Side-chain swaps in a minibinder against a zinc/iron-chelating domain-containing protein

The target is a zinc/iron-chelating domain-containing protein from Thermodesulfobacteriota, with the sequence: MTQLSITPPPSQQWQHIVTSVQQELFSIAEDERQWIEQHLANIHELQLQMQQLFTQADGLNQCCQCQGGCCDHGHNHMTLVNLLSSLLAHKLPKADFNKSCPFMGSHGCTLTVETRPFNCVTFICDKIENRMSASQREEFYDLEHQLRAQYLAFDQRFIGSSMRGLLIRSTRMAGNKFLAHV

The starting design is a 72-residue minibinder: SDAFLDSIYPRVSDEEQERRARAVVAMYKRRYDVRAREVPFDPDEMTFLISEDDGEWYLGIDRYGMPFIAAR

Predicted starting complex, target first:
Amino acid sequence: MTQLSITPPPSQQWQHIVTSVQQELFSIAEDERQWIEQHLANIHELQLQMQQLFTQADGLNQCCQCQGGCCDHGHNHMTLVNLLSSLLAHKLPKADFNKSCPFMGSHGCTLTVETRPFNCVTFICDKIENRMSASQREEFYDLEHQLRAQYLAFDQRFIGSSMRGLLIRSTRMAGNKFLAHV
Amino acid sequence: SDAFLDSIYPRVSDEEQERRARAVVAMYKRRYDVRAREVPFDPDEMTFLISEDDGEWYLGIDRYGMPFIAAR
Repeated sequence: MTQLSITPPPSQQWQHIVTSVQQELFSIAEDERQWIEQHLANIHELQLQMQQLFTQADGLNQCCQCQGGCCDHGHNHMTLVNLLSSLLAHKLPKADFNKSCPFMGSHGCTLTVETRPFNCVTFICDKIENRMSASQREEFYDLEHQLRAQYLAFDQRFIGSSMRGLLIRSTRMAGNKFLAHV
Repeated sequence: SDAFLDSIYPRVSDEEQERRARAVVAMYKRRYDVRAREVPFDPDEMTFLISEDDGEWYLGIDRYGMPFIAAR
């Protein structure tokens, strides 16, 4: 009998994480669920406003021309916050670990704007930033500050590990839950 | 250790990690008018304590060259 690896492949580990978080979310106390839902709603609204500024600066065309180079290693960008957002919205696309960003599809990112990682919404390149007027940049920076506060509030309450960090935690958990308080 | 995950997720060189860290910190200083102080919590990461008028938080670059933020 061939000795089996003690660490399953990333896709199997990821599916286990998804299932575990779904079950924790299903059984979580109502006040904790309300806290999560409120902060995710705040994040969703802020990300939609930032996307509008990005689009007004021709960001989709600019990113298409660079072929999504900033999407490398997207499994480090997606955090527990984004997984929760995707699960509650019933919009979690399949992750493909053969790609540098598991959520890159043939027509761009498979994540909806409201579920996209913090870095993917906020780390705009100089070309896009330079297309914004001074007032648009000021609005974008103010939105980033507010968005950052929401993500940090989550990380303070629940460890917001990246997708890679969640994979690591999955192999090391000894009865601990993903949604345990910090 | 994370030897399995390191075997499937390539690490960046120390030089590349520092280059990205300085670039991200410079971007934050320029855009958000913050102060940054390096904090050597983890030898495999470059982490900075970011200070602004209404709080402090961590910004960093992990061993795979990806930026992260974290609560203090």

All structures and outcomes described here are computed predictions, plausible but not verified by measurement.

The first trial applies Y28→L + M66→F to the starting design, and the variant is expected to be a weaker binder. Y28, in the binder's second helix, rests against target F123 and hydrogen-bonds to target E144. Leucine, shorter and without a hydroxyl, keeps neither contact. In the binder's fourth strand, F66 meets target H73 and H77 just as methionine does, so the lost tyrosine is the likelier cause.

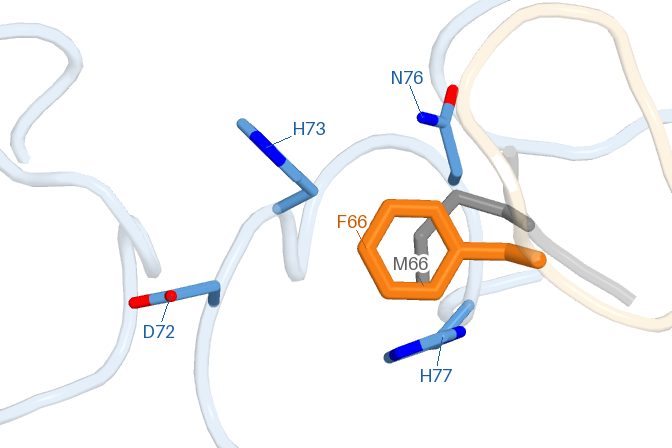
Binder swap M66→F near target H73 and H77, with the old side chain in gray, the new one in orange and target residues in blue. Throughout, dashed lines are the polar contacts of just the one model drawn; the text follows the consensus of the predictions, so the two can differ.

The second trial, Y9→F + R31→F, is expected to give a far weaker binder, one that cannot be placed reliably on the target. Beforehand, binder loop residue Y9 touches target H75, while R31 in the second helix forms salt bridges with target D126 and E129 and a hydrogen bond to the backbone of target I124. Phenylalanine can supply none of these polar interactions, which may explain the loss.

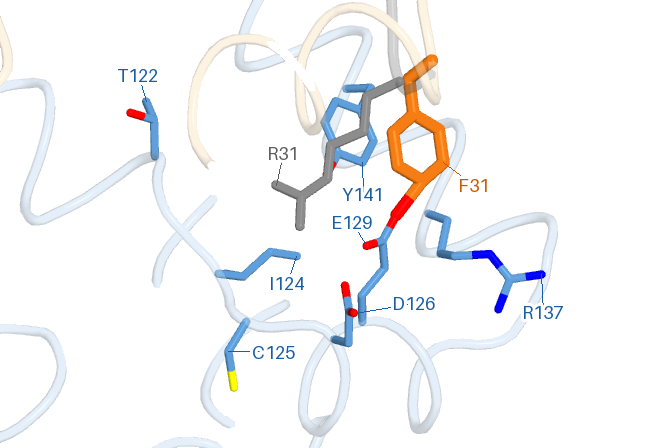
Binder swap R31→F beside target I124, D126, E129 and Y141.

With F4→E + Y9→F, the third trial is expected to yield a stronger binder. Position 4, in the binder's first helix, gives up its packing against target T7 and now only grazes the surface. Binder residue 9, relieved of its hydroxyl, moves from target H75 to H77, R164 and L167, where a nonpolar ring plausibly settles more easily. Both swaps are carried forward as the running best. Since Y9→F is tolerated here, R31→F is the probable culprit in the previous trial.

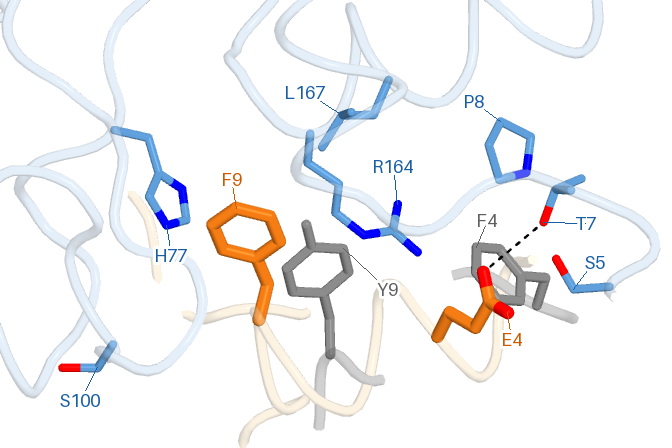
Binder swaps Y9→F and F4→E, with target S5, T7, H77, R164 and L167.

The fourth trial adds W57→F + P67→H, and the design is expected to bind about as well as the running best. In the binder's third strand, the smaller ring at 57 still lies against target R148 and L152. In the fourth strand, histidine at 67 gains a hydrogen bond to target N119 but loses proline's contact with target F123, changes that may cancel. Neither swap is kept.

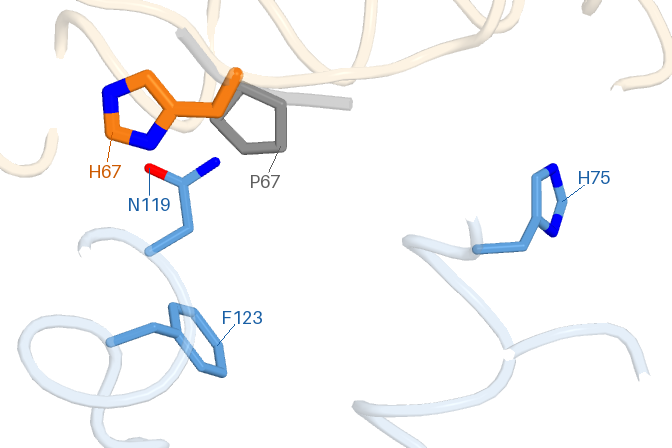
Binder swap P67→H near target H75, N119 and F123.

In the fifth trial, P67→F + A70→R is expected to make a stronger binder. Binder F67 gives up a backbone hydrogen bond to target N119 but spreads across target F118, N119 and F123, a largely aromatic patch that should suit a phenyl ring. Farther along the same strand, R70 lies against target D155, which alanine scarcely reaches. Either swap could account for the gain, and both join E4 and F9 in the running best.

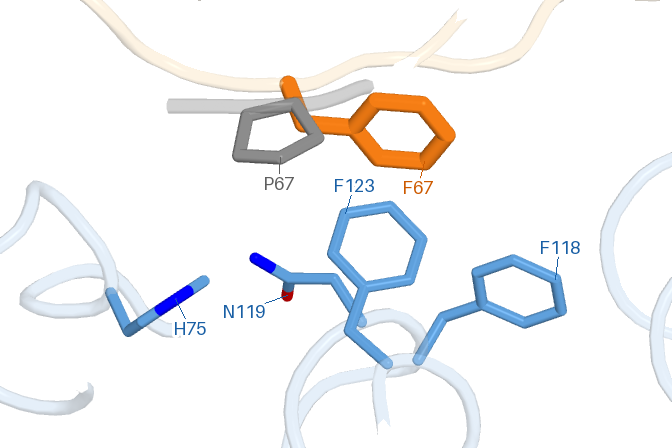
Binder swap P67→F among target F118, N119 and F123.

Y64→H + I69→T, the sixth trial, is expected to produce a much weaker binder, and no dependable complex emerges. In the running best, loop residue Y64 both leans on and hydrogen-bonds to target R164, while I69 in the fourth strand sits against target F118 and L152. Histidine may be too short for the first role and threonine too small and polar for the second, but their effects cannot be separated.

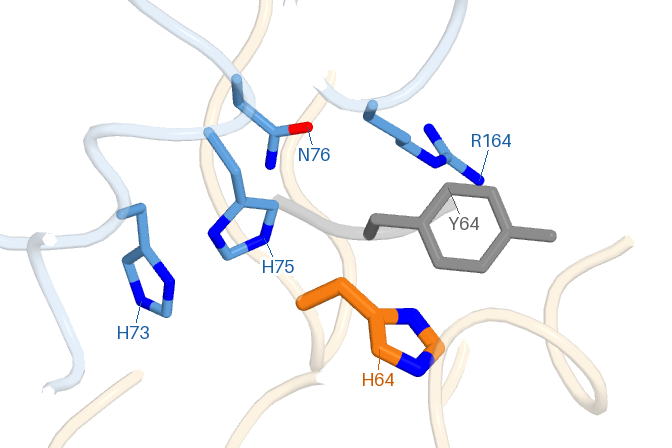
Binder swap Y64→H, with target H73, H75, N76 and R164.

The seventh trial combines D54→N + A71→Y, and a far weaker binder is expected. Both positions lie in binder loops. Asparagine at 54 loses the aspartate's hydrogen bond to target H145. Tyrosine at 71 keeps the backbone hydrogen bond to target D155, but binder R70 slips off that residue, and binder V24 and Y28 leave target F123. The missing hydrogen bond, a shift caused by the bulky ring, or both may be responsible.

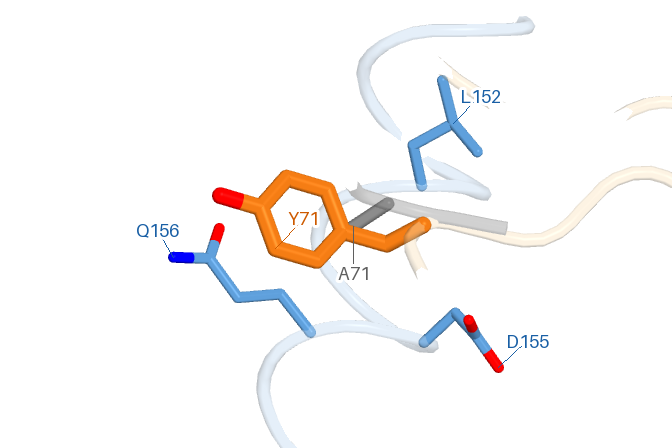
Binder swap A71→Y beside target L152, D155 and Q156.

The eighth trial, L5→T + F9→Y, is expected to leave the design a weaker binder. In the binder's first helix, L5 covers target L167 and I168, and threonine retains only I168 of that pair. Restoring tyrosine at binder position 9 forfeits contact with target F97 and M163. Both new residues make backbone hydrogen bonds to target R164, but its salt bridge with binder D6 disappears. This hydrophobic patch seems to prefer side chains without hydroxyls.

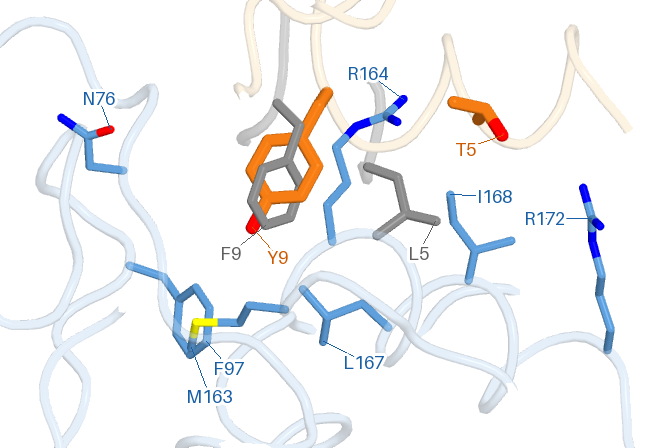
Binder swaps F9→Y and L5→T, with target F97, M163, R164, L167 and I168.

For the ninth trial, M66→F + A71→F, the expectation is a much weaker binder, with no trustworthy placement on the target. In the running best, M66 touches target H77, and A71 sits by target Q156 with its backbone bonded to target D155. A ring at 71 may crowd that close approach, though M66→F also appears in the first trial's setback and cannot be cleared.

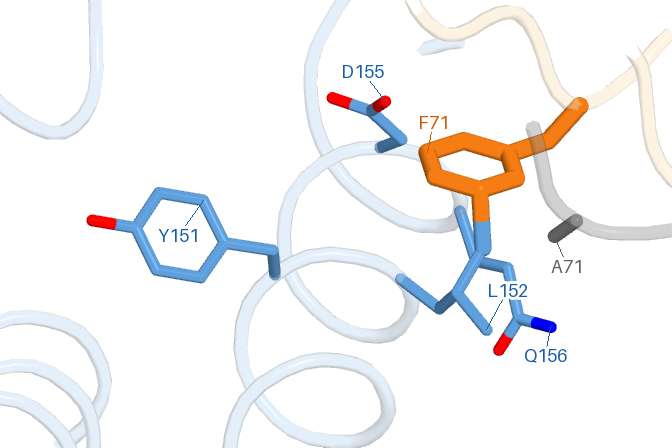
Binder swap A71→F near target Y151, L152, D155 and Q156.

The tenth trial introduces F67→L + A71→L and is also expected to give a far weaker binder. Leucine at binder position 67 still meets target F118 and N119 but no longer reaches target F123, which loses binder Y28 as well. Binder L71 keeps alanine's contacts, yet its neighbor R70 again leaves target D155. Thinner coverage of the aromatic patch and extra bulk at 71 are both plausible causes.

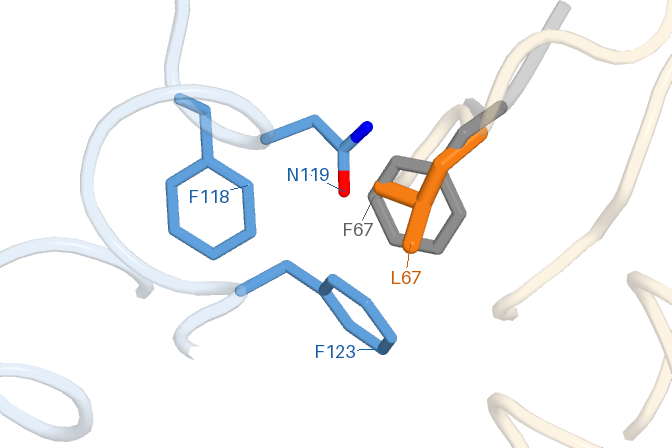
Binder swap F67→L, with target F118, N119 and F123.

Y28→H + F67→Y follows in the eleventh trial, and the result is expected to be a weaker binder. Binder H28 only brushes target E144 and R148, without the original hydrogen bond or ring packing. Binder Y67 stays on target F118 and N119. Both positions thus let go of target F123, and new polar contacts from binder R31 and Y32 to target E144 apparently do not compensate.

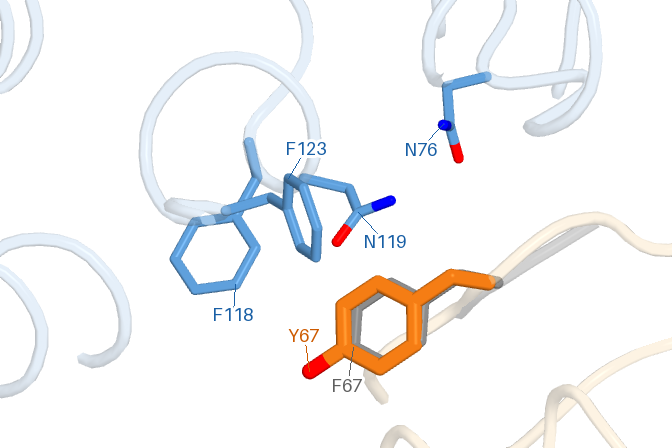
Binder swap F67→Y near target N76, F118, N119 and F123.

In the twelfth trial, R30→Y + R31→L is expected to make a much weaker binder, whose position on the target is uncertain. In the running best, both of these second-helix arginines form salt bridges with target D126 and E129. Neutral replacements cannot pair with those acids in the same way, which, together with the second trial, suggests that this patch needs positive charge.

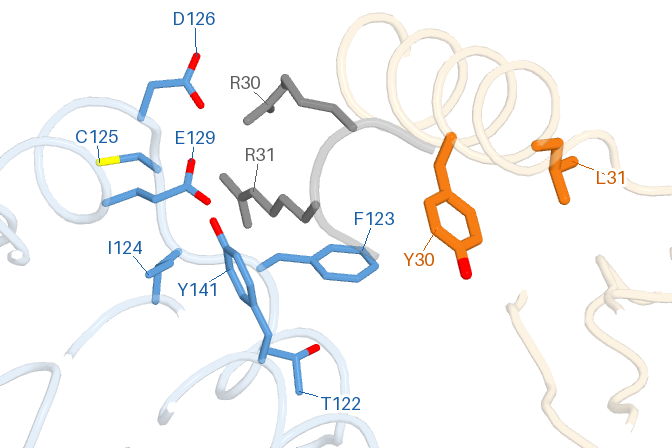
Binder swaps R31→L and R30→Y, with the variant laid onto the running best's pose near target I124, D126, E129 and Y141.

The thirteenth trial, I8→A + V24→A, leaves the expected binding strength essentially unchanged. In the binder's first helix, A8 keeps target F97 and releases target P10, which binder E4 picks up. In the second helix, A24 still touches target F123. The larger side chains therefore seem dispensable. Binder R31 also loses its salt bridge to target D126, so that one link may not be essential. The running best stays as it is.

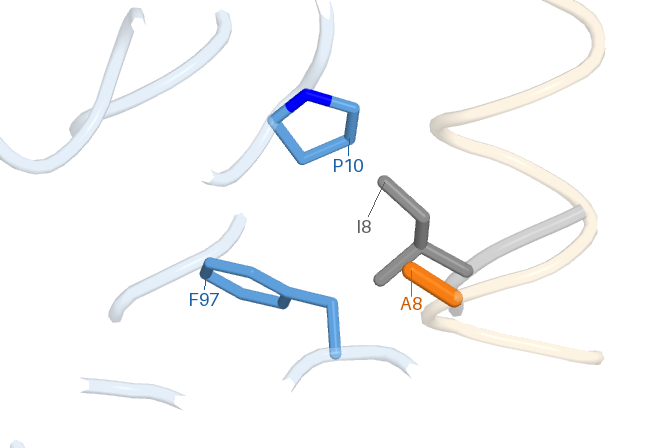
Binder swap I8→A beside target P10 and F97.

With D2→N + A71→I, the fourteenth trial is expected to yield a weaker binder. Removing the charge at position 2, in the binder's first helix, breaks a salt bridge with target R172. Binder I71 adds packing against target L152 and D155, but binder Y28 leaves target F123 and binder R31 loses its bridge to target D126. The lost charge may matter, and bulk at 71 may again disturb distant contacts.

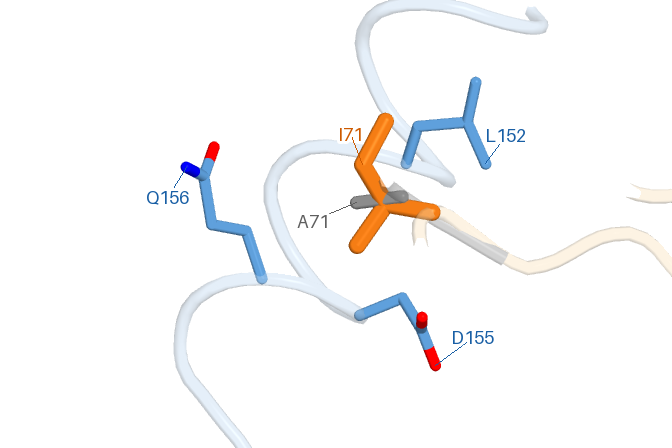
Binder swap A71→I, with target L152, D155 and Q156.

The fifteenth trial pairs L5→H + F67→R, and this design is expected to be a weaker binder. Binder H5 still touches target L167 and I168, though with a more polar group. Binder R67 hydrogen-bonds to target N119 and T122 but abandons target F118 and F123, and binder V24, M27 and Y28 all come away from F123 too. The added hydrogen bonds seem a poor exchange for that nonpolar packing.

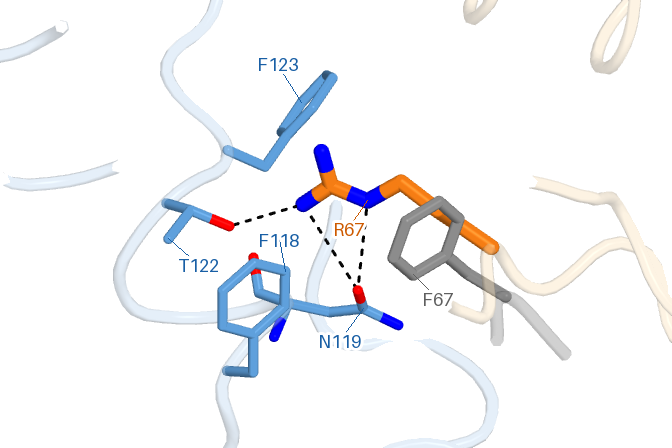
Binder swap F67→R among target F118, N119, T122 and F123.

The best design overall is that of the fifth trial, carrying F4→E + Y9→F + P67→F + A70→R. It is expected to be a far stronger binder than the starting design, and its interface is predicted with confidence. Its sequence is: SDAELDSIFPRVSDEEQERRARAVVAMYKRRYDVRAREVPFDPDEMTFLISEDDGEWYLGIDRYGMFFIRAR

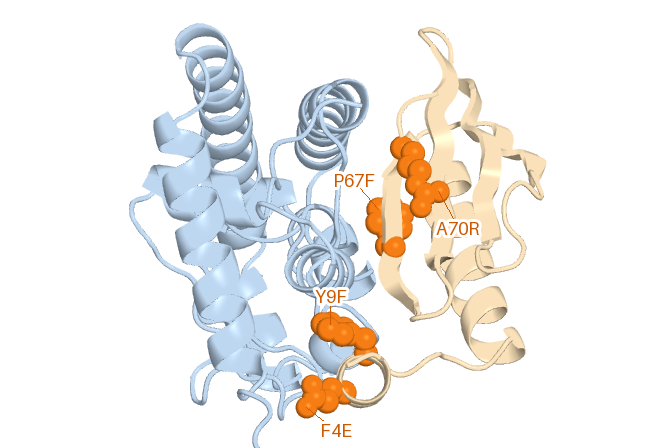
The whole final complex, with the target in pale blue, the binder in pale orange and the side chains that differ from the start as orange spheres.

The predictions favor a binder that covers two nonpolar regions of this target. Around target F118, F123 and L152, they favor phenylalanine at binder position 67, supported by I69 and by Y28, whose hydroxyl can also reach target E144. Around target F97, M163, L167 and I168, they favor phenylalanine at binder position 9 and leucine at 5. The favored design also matches the surrounding charges, setting binder R30 and R31 against target D126 and E129, binder R70 beside target D155, and binder D2, D6 and E52 against target R172, R164 and R148, respectively. It retains hydrogen bonds from binder D54 to target H145 and from binder Y64 to target R164.

Because the swaps come in pairs, preferences at single positions remain inferences. Within that limit, the binder appears to tolerate glutamate at 4, alanine at 8 and 24, and a smaller ring at 57. The predictions favor keeping position 71 small, and they disfavor removing the charge at 31, adding polar groups at 5 and 9, or making swaps that draw the binder's second helix away from target F123.